# Fitting a minibinder to a DUF4154 domain

A surface that mixes nonpolar side chains with basic ones poses two chemical problems: a binder must shield the hydrocarbon from water while leaving the charges solvated or paired. The target here, a DUF4154 domain-containing protein from Sphingomonadaceae, presents such a surface across helices and neighboring strands.

Target sequence: MNLLHWFLKMGMATAVLAVLLAQPLHAQSSRSNGLKAAIIYNVLRFVSFPEGSNSGSLNLCVARRMSATREVAALNRKLVGKRPIEVRYIDPGVSDLSGCHVAYVGSSTPAQIGRIRQRGLLLIGDDHDFIRAGGAIGLVKFGNQIRFEVNAGSARQSGIAISSKLLRLASRVKQ

Starting binder, 73 residues: DDDVADFIVDIIEFILENGDDLSDRSKRKLRRLKPYIKAHGNGDDEDFDDDEDSSPDKSSMFNMVQELAMDPD

In silico complex, binder last:
Amino acid sequence: MNLLHWFLKMGMATAVLAVLLAQPLHAQSSRSNGLKAAIIYNVLRFVSFPEGSNSGSLNLCVARRMSATREVAALNRKLVGKRPIEVRYIDPGVSDLSGCHVAYVGSSTPAQIGRIRQRGLLLIGDDHDFIRAGGAIGLVKFGNQIRFEVNAGSARQSGIAISSKLLRLASRVKQ
Amino acid sequence: DDDVADFIVDIIEFILENGDDLSDRSKRKLRRLKPYIKAHGNGDDEDFDDDEDSSPDKSSMFNMVQELAMDPD
Repeated sequence: MNLLHWFLKMGMATAVLAVLLAQPLHAQSSRSNGLKAAIIYNVLRFVSFPEGSNSGSLNLCVARRMSATREVAALNRKLVGKRPIEVRYIDPGVSDLSGCHVAYVGSSTPAQIGRIRQRGLLLIGDDHDFIRAGGAIGLVKFGNQIRFEVNAGSARQSGIAISSKLLRLASRVKQ
Repeated sequence: DDDVADFIVDIIEFILENGDDLSDRSKRKLRRLKPYIKAHGNGDDEDFDDDEDSSPDKSSMFNMVQELAMDPD
């Protein structure tokens, strides 16, 4: 009886220590995802949507089950100028983005993303080839930093203007 | 000019607002970095005059903000 309780207490102490040792990695991943959300939110302040897509709520479509889904979805109701962000969830890899002004697809880039031709749609993704594949904003992890890359040509084809000052902060710009 | 510095400052403010698990040291460094970016970042985009990489530019300040957000302390 007493020996069993002693073993049980030792097992609990071991489990607590393991959780404590894992905290830095979990907190680091959460902070990285929070940084992605911060970058996305502030990037939106430097883009202009075309007429017909530039008033009312700003519809931010967020892919489910990405590492940063929760953090990006927490942008809901924040203001970009006078426009409140309205978060809508989409399934990973979906290519029908009707009703979205911004789509964060995470690491689940739709097949044939370069063929998506929707006026007023800003595509944001996490794949390192995202802008080469035809997406507009790529968020690429580099050590503890998030670098963003811009496909300015893709944005222009969707009628979205990106401030030249934001382009200066991008780690890569594809014209 | 001010738009790029404002972008970096707004990132700091977002991190401070949403980073309850940051250490007090990292939060203080981020708060002190805001006026520094406003004071020193506005001219550097146009001109590395430019023999040198010694002047902080806005990319370097953005990288510094990200490093503090990861809470290295």

Every complex described is a computer model, and every outcome is a prediction rather than a measurement.

At the start, binder helix 1 lies along the target's helices, while helix 4 reaches the strand carrying target Gln145 to Phe148. Each round makes one or two swaps in the incumbent, the best design so far, and is judged against it.

## The two contact helices and helix 3

Round 1 combines E46L/F62S. Binder Glu46, in helix 3, has no lasting target contact, whereas Phe62, in helix 4, rests against target Ile39 and Phe148. The pair is predicted to be damaging. The model finds no reliable placement for the binder, plausibly because serine cannot cover the nonpolar patch under the ring.

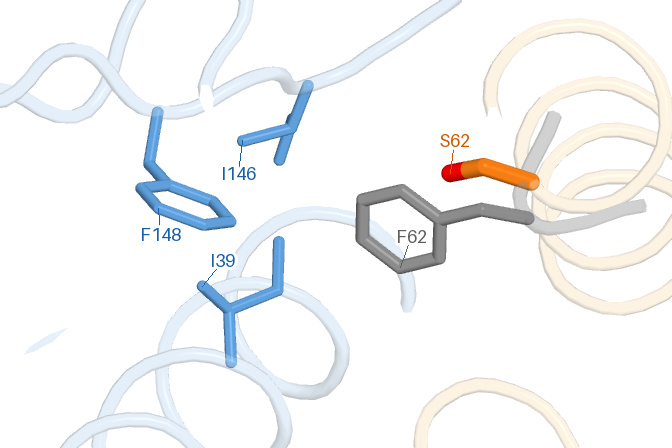
F62S beside target Ile39, Ile146 and Phe148, with the old side chain gray, the new one orange and target residues blue. Throughout, dashed lines are the polar contacts of just the one model drawn; only those that persist from model to model count as bonds in the text.

Round 2 tests E46S/A69M, changing Glu46 along with binder Ala69, a helix 4 residue that grazes target Arg31. The swaps are predicted to be tolerated but bring no advance, so the starting design stays. Met69 reaches target Leu35, and hydrogen bonds form elsewhere, but binder Asp21 loses its salt bridge to Arg31 and some packing disappears. Gains and losses may cancel.

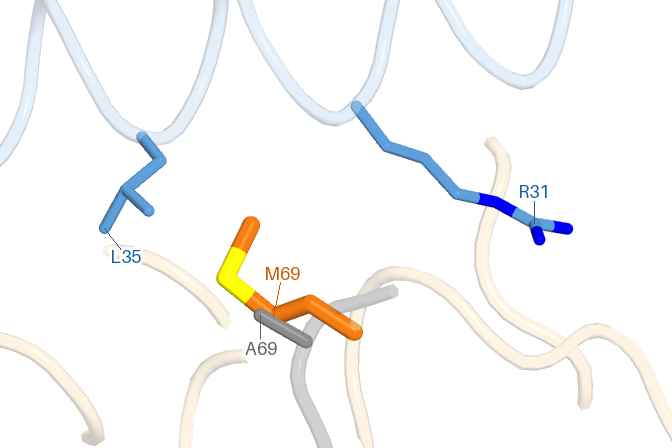
A69M with target Arg31 and Leu35.

Round 3 makes F7K/M70L. Binder Phe7, in helix 1, nestles among target Asn42, Val43, Phe46, Phe148, Leu166 and Leu169. Met70, in helix 4, lies against target Gln28, Arg31, Ser32 and Asn144. The variant underperforms badly in silico, and its binding geometry is uncertain. Placing a charged lysine in a largely nonpolar pocket is the likely cost, though branched Leu70 may also fit poorly.

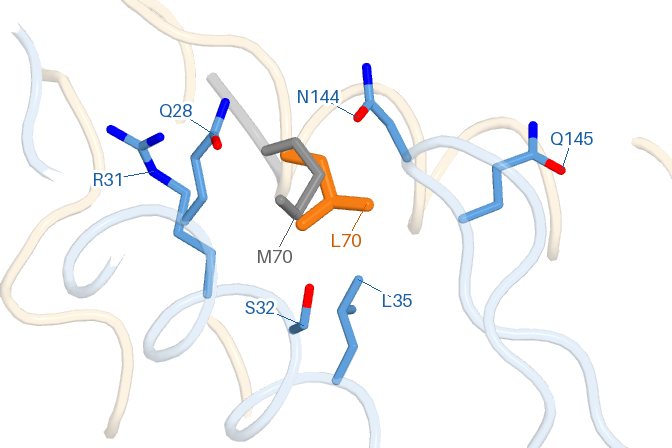
M70L near target Gln28, Arg31, Ser32, Leu35 and Asn144.

In round 4, D45I/F62N replaces binder Asp45, which makes no steady contact from helix 3, and the Phe62 ring over target Ile39 and Phe148. These swaps are expected to reduce affinity. Again no convincing complex emerges. Both polar replacements for Phe62 accompany a setback, suggesting that this patch needs hydrophobic cover, although neither is tested alone.

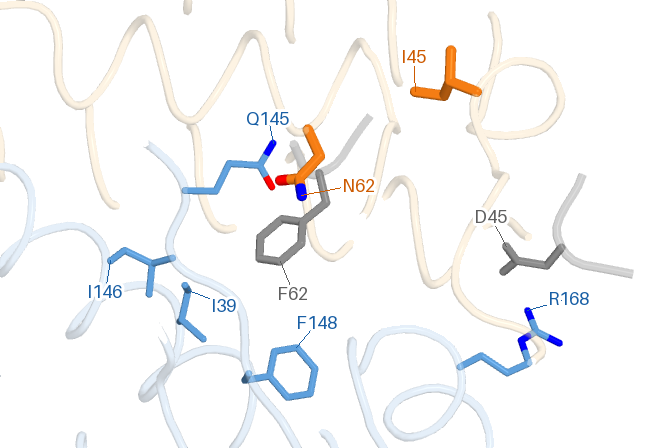
F62N and D45I, shown with target Ile39, Gln145, Ile146, Phe148 and Arg168.

## The rim of the interface

Round 5 makes the single swap D44T in binder helix 3, where Asp44 has no regular partner on the target. Predicted binding is essentially unchanged, and the incumbent stays. Thr44 is equally detached, which probably explains the indifference.

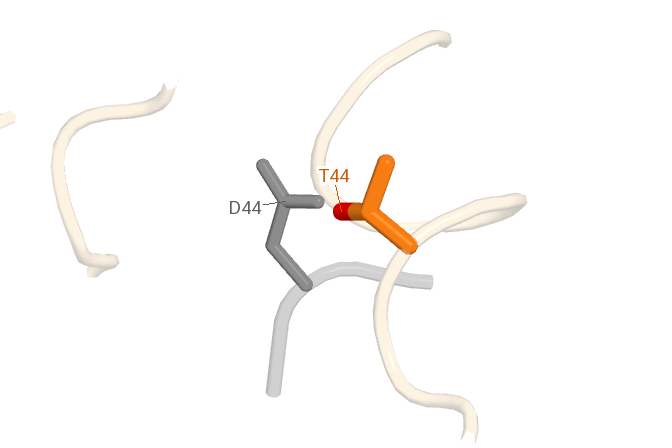
D44T with the old binder laid onto the new pose, and no target residue near enough to draw.

Round 6 alters binder loops with D1E/D21Q. Asp1 brushes target Lys165, while Asp21 holds target Arg31 through a salt bridge and a backbone hydrogen bond. The variant draws level in silico and is set aside. Glu1 still skims Lys165, and Gln21 only lightly meets target Ala27, Ser30 and Arg31. The lost ion pair seems worth little here, perhaps because water competes for both charges.

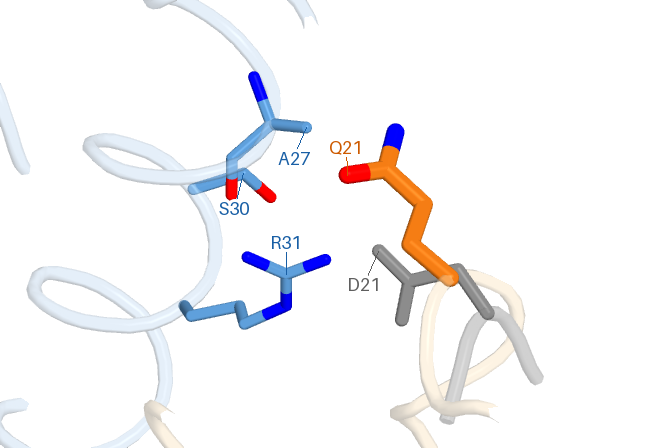
D21Q beside target Ala27, Ser30 and Arg31.

For round 7, D45W/N63A changes the noncontacting Asp45 and binder Asn63, which leans on target Gln145 from helix 4. The combination is predicted to be neutral and is not kept. Trp45 finds no partner, and Ala63 scarcely reaches Gln145, so the asparagine's packing appears dispensable.

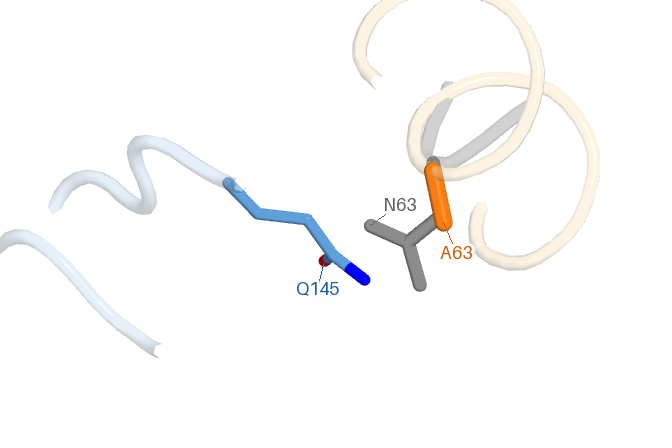
N63A next to target Gln145.

## Helix 1 and its flanking loops

Round 8 introduces D10V/L22E. Binder Asp10, in helix 1, forms a salt bridge with target Arg45, and loop residue Leu22 just reaches target Arg31. A large drop in affinity is expected. No dependable docking arrangement remains. Valine, branched close to the backbone, may crowd the interface or weaken the helix, or Glu22 may disturb the binder's own packing.

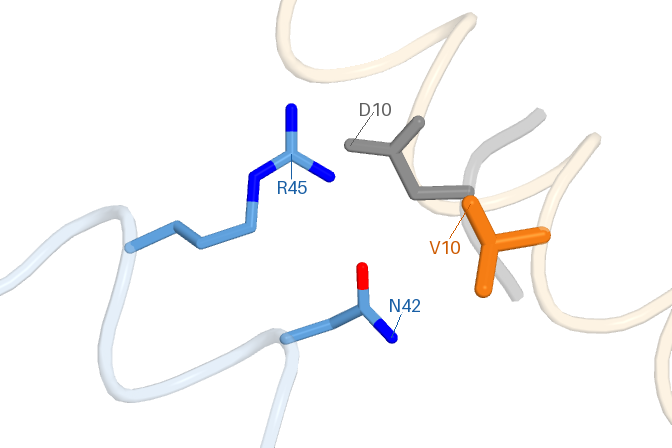
D10V with target Asn42 and Arg45.

Round 9 tries G19I in the loop after helix 1, where binder Gly19 makes no sustained contact. The swap is predicted to be advantageous and gives a new incumbent. Ile19 settles against target Arg31 and Gly34. Binder Ile15 also gains packing on Leu35 and Asp21 on Arg31, while Glu67 hydrogen-bonds to Asn144. A target glycine leaves room on a helix surface, and isoleucine probably fills it.

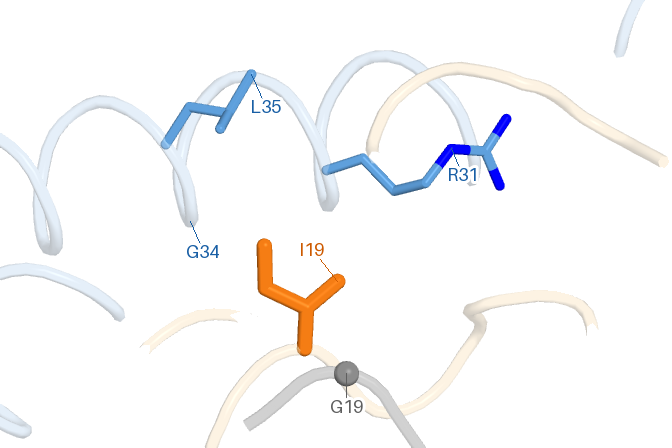
G19I among target Arg31, Gly34 and Leu35.

Round 10 pairs F7Y/E46S, adding a hydroxyl to the pocket-bound Phe7 and changing the noncontacting Glu46. This design underperforms the incumbent in silico. Tyr7 no longer packs against target Val43 or Phe148, and binder Ile11 loses target Ala38. Since E46S appeared in a tolerated pair earlier, the likelier culprit is the hydroxyl, which is costly to bury without a partner.

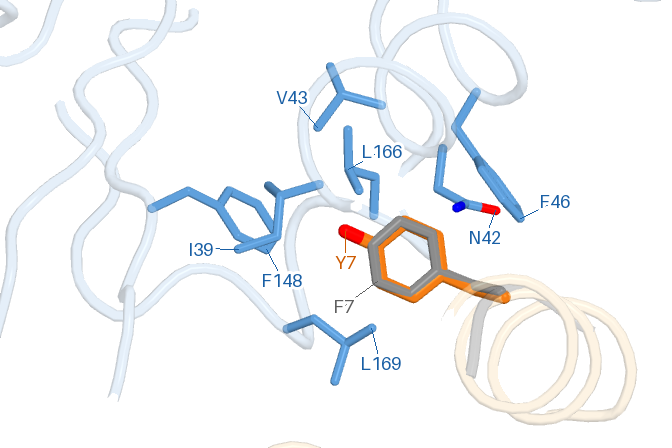
F7Y surrounded by target Ile39, Asn42, Val43, Phe46, Phe148, Leu166 and Leu169.

Round 11 applies D1Q/I19V. In the incumbent, binder Asp1 pairs with target Arg168, and Ile19 covers Arg31 and Gly34. Together the swaps are predicted to be damaging. Gln1 trades the salt bridge for a backbone hydrogen bond to target Lys165. Val19 keeps only Gly34, and binder Ile15 slips off Leu35. Valine may be too short, though the lost charge could contribute.

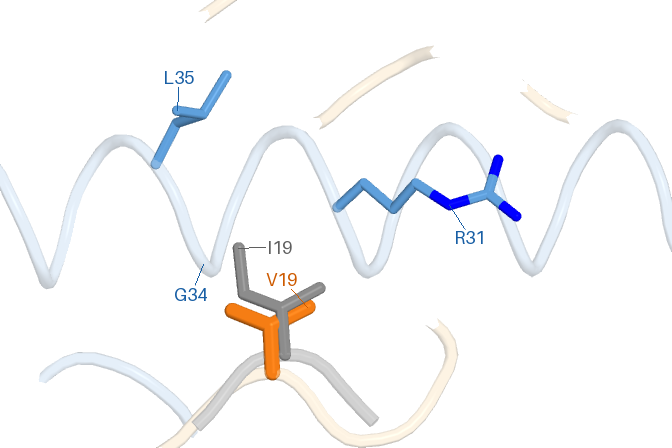
I19V near target Arg31, Gly34 and Leu35.

## Along the target helix from Arg31 to Arg45

In round 12, D21N/M70A changes binder Asp21, salt-bridged to target Arg31, and Met70, which now spans target Gln28, Arg31, Ser32, Leu35 and Asn144. The pair is expected to reduce affinity sharply. Asn21 has only a backbone hydrogen bond to Arg31, Ala70 retains only Asn144, and the Asp1 salt bridge vanishes. Because neutralizing position 21 was tolerated in round 6, the missing methionine is the stronger suspect.

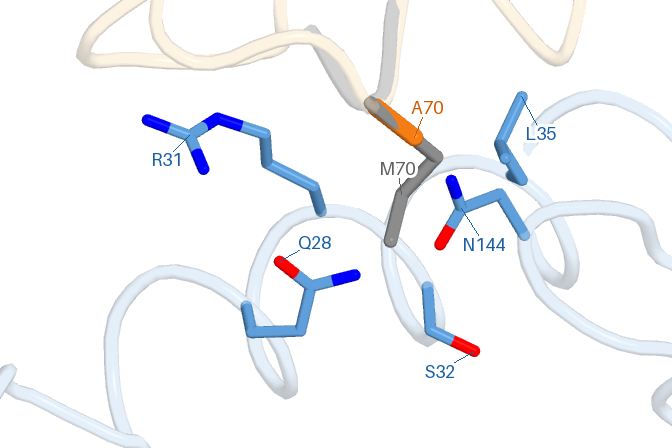
M70A with target Gln28, Arg31, Ser32, Leu35 and Asn144.

Round 13 examines D2P/F14W. Binder Asp2 lacks a steady contact, while Phe14, in helix 1, lies against target Ala37, Ala38, Tyr41, Leu75 and Lys78. The variant outperforms in silico and becomes the incumbent. Pro2 meets target Phe46, Trp14 shifts onto Gly34, Leu35 and Ala38, and binder Phe7 gains Ile39. Added nonpolar contact, from either swap, may outweigh the salt bridges lost by binder Asp1 and Asp3.

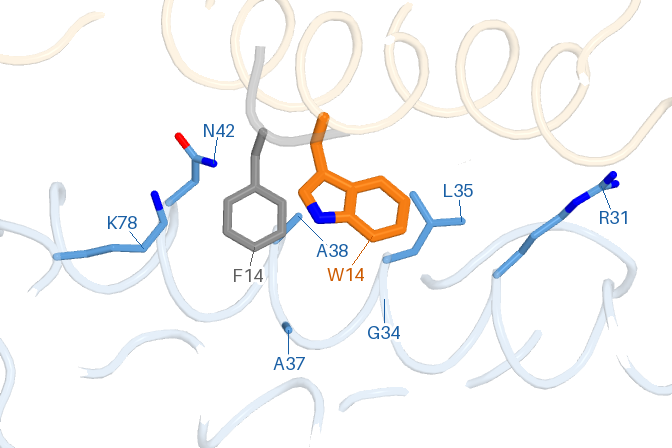
F14W shown with target residues including Gly34, Leu35, Ala37, Ala38 and Lys78.

Round 14 makes I11M/W14Y within helix 1. Binder Ile11 covers target Ala38 and Ile39, next to Trp14 on Gly34, Leu35 and Ala38. The swaps are expected to enhance affinity, and both carry forward. Met11 keeps the same partners, while Tyr14 returns to the site Phe14 occupied. Binder Ile19 regains Gly34 and Gln66 regains Leu35, although Phe7 lets go of Ile39. The smaller ring and flexible methionine may let their neighbors seat better.

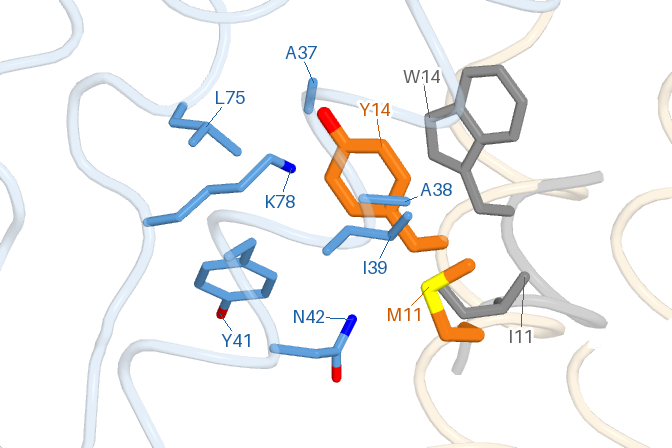
W14Y and I11M beside target Ala37, Ala38, Ile39, Tyr41, Asn42, Leu75 and Lys78.

Round 15 tests A69Q alone, at a binder position that now makes a backbone hydrogen bond to target Arg31. It is predicted to be severely damaging. Yet Gln69 preserves that bond and adds packing against Arg31, so the contacts do not explain the result. Size alone is a doubtful explanation, since methionine was tolerated here in round 2.

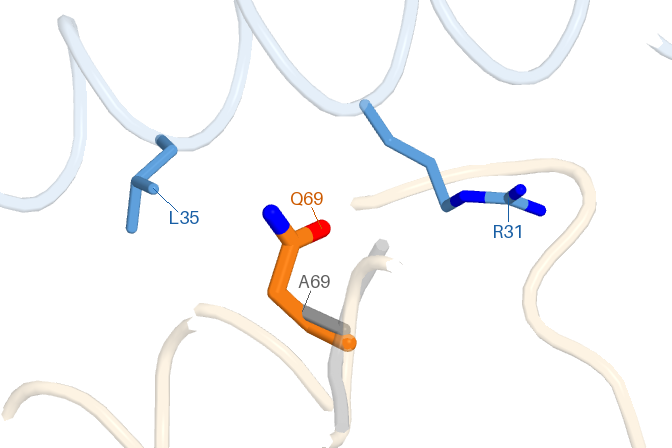
A69Q with target Arg31 and Leu35.

Round 16 brings D10G/D73Q, removing the side chain through which binder Asp10 pairs with target Arg45 and neutralizing the side chain of Asp73, a noncontacting terminal residue. The pair is predicted to be advantageous and is kept. Gly10 makes a backbone hydrogen bond to target Asn42, binder Asp6 makes one to Arg45, and Phe7 regains Phe148. Gln73 stays clear of the target. Glycine may allow a closer approach than aspartate or valine, although its effect is not isolated.

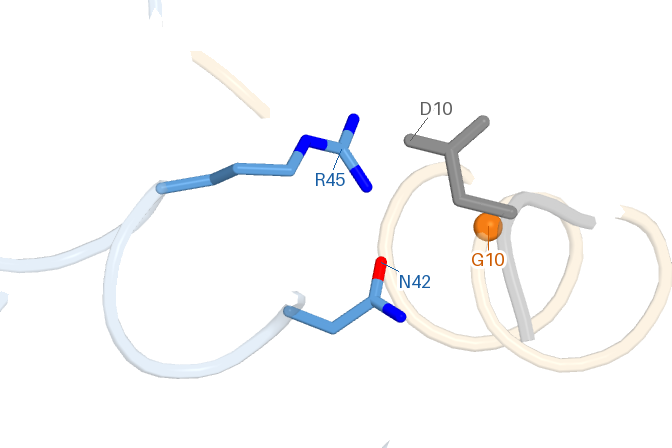
D10G beside target Asn42 and Arg45.

## What the target asks of a binder

The round 16 design is the best overall. It carries D2P/D10G/I11M/F14Y/G19I/D73Q, has a confidently modeled interface, and far outperforms the starting design in silico.

Final binder: DPDVADFIVGMIEYILENIDDLSDRSKRKLRRLKPYIKAHGNGDDEDFDDDEDSSPDKSSMFNMVQELAMDPQ

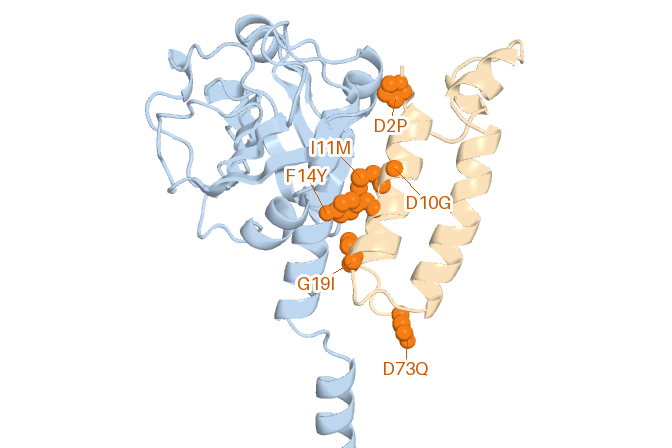
The whole final complex, with the target pale blue, the binder pale orange and side chains that differ from the start as orange spheres.

The predictions favor a hydrophobic core shared between two binder helices. It includes phenylalanine at position 7 in the pocket lined by target Val43, Phe46 and Leu169, phenylalanine at 62 over Ile39 and Phe148, and a long, flexible methionine at 70 near Arg31 and Leu35. Isoleucine at 19, over target Gly34, is the only gain traced to a single swap.

Support from paired swaps extends to proline at 2, glycine at 10, methionine at 11 and an aromatic ring at 14, with tyrosine in the best design. Binder Gln66 and Glu67 supply hydrogen bonds to target Asn144 through Ile146, though neither is varied.

The models argue against polar groups at 7 or 62, shorter side chains at 19 or 70, glutamine at 69, and the combination of Val10 with Glu22. Helix 3 offers little to gain, and individual salt bridges appear less important than close nonpolar packing.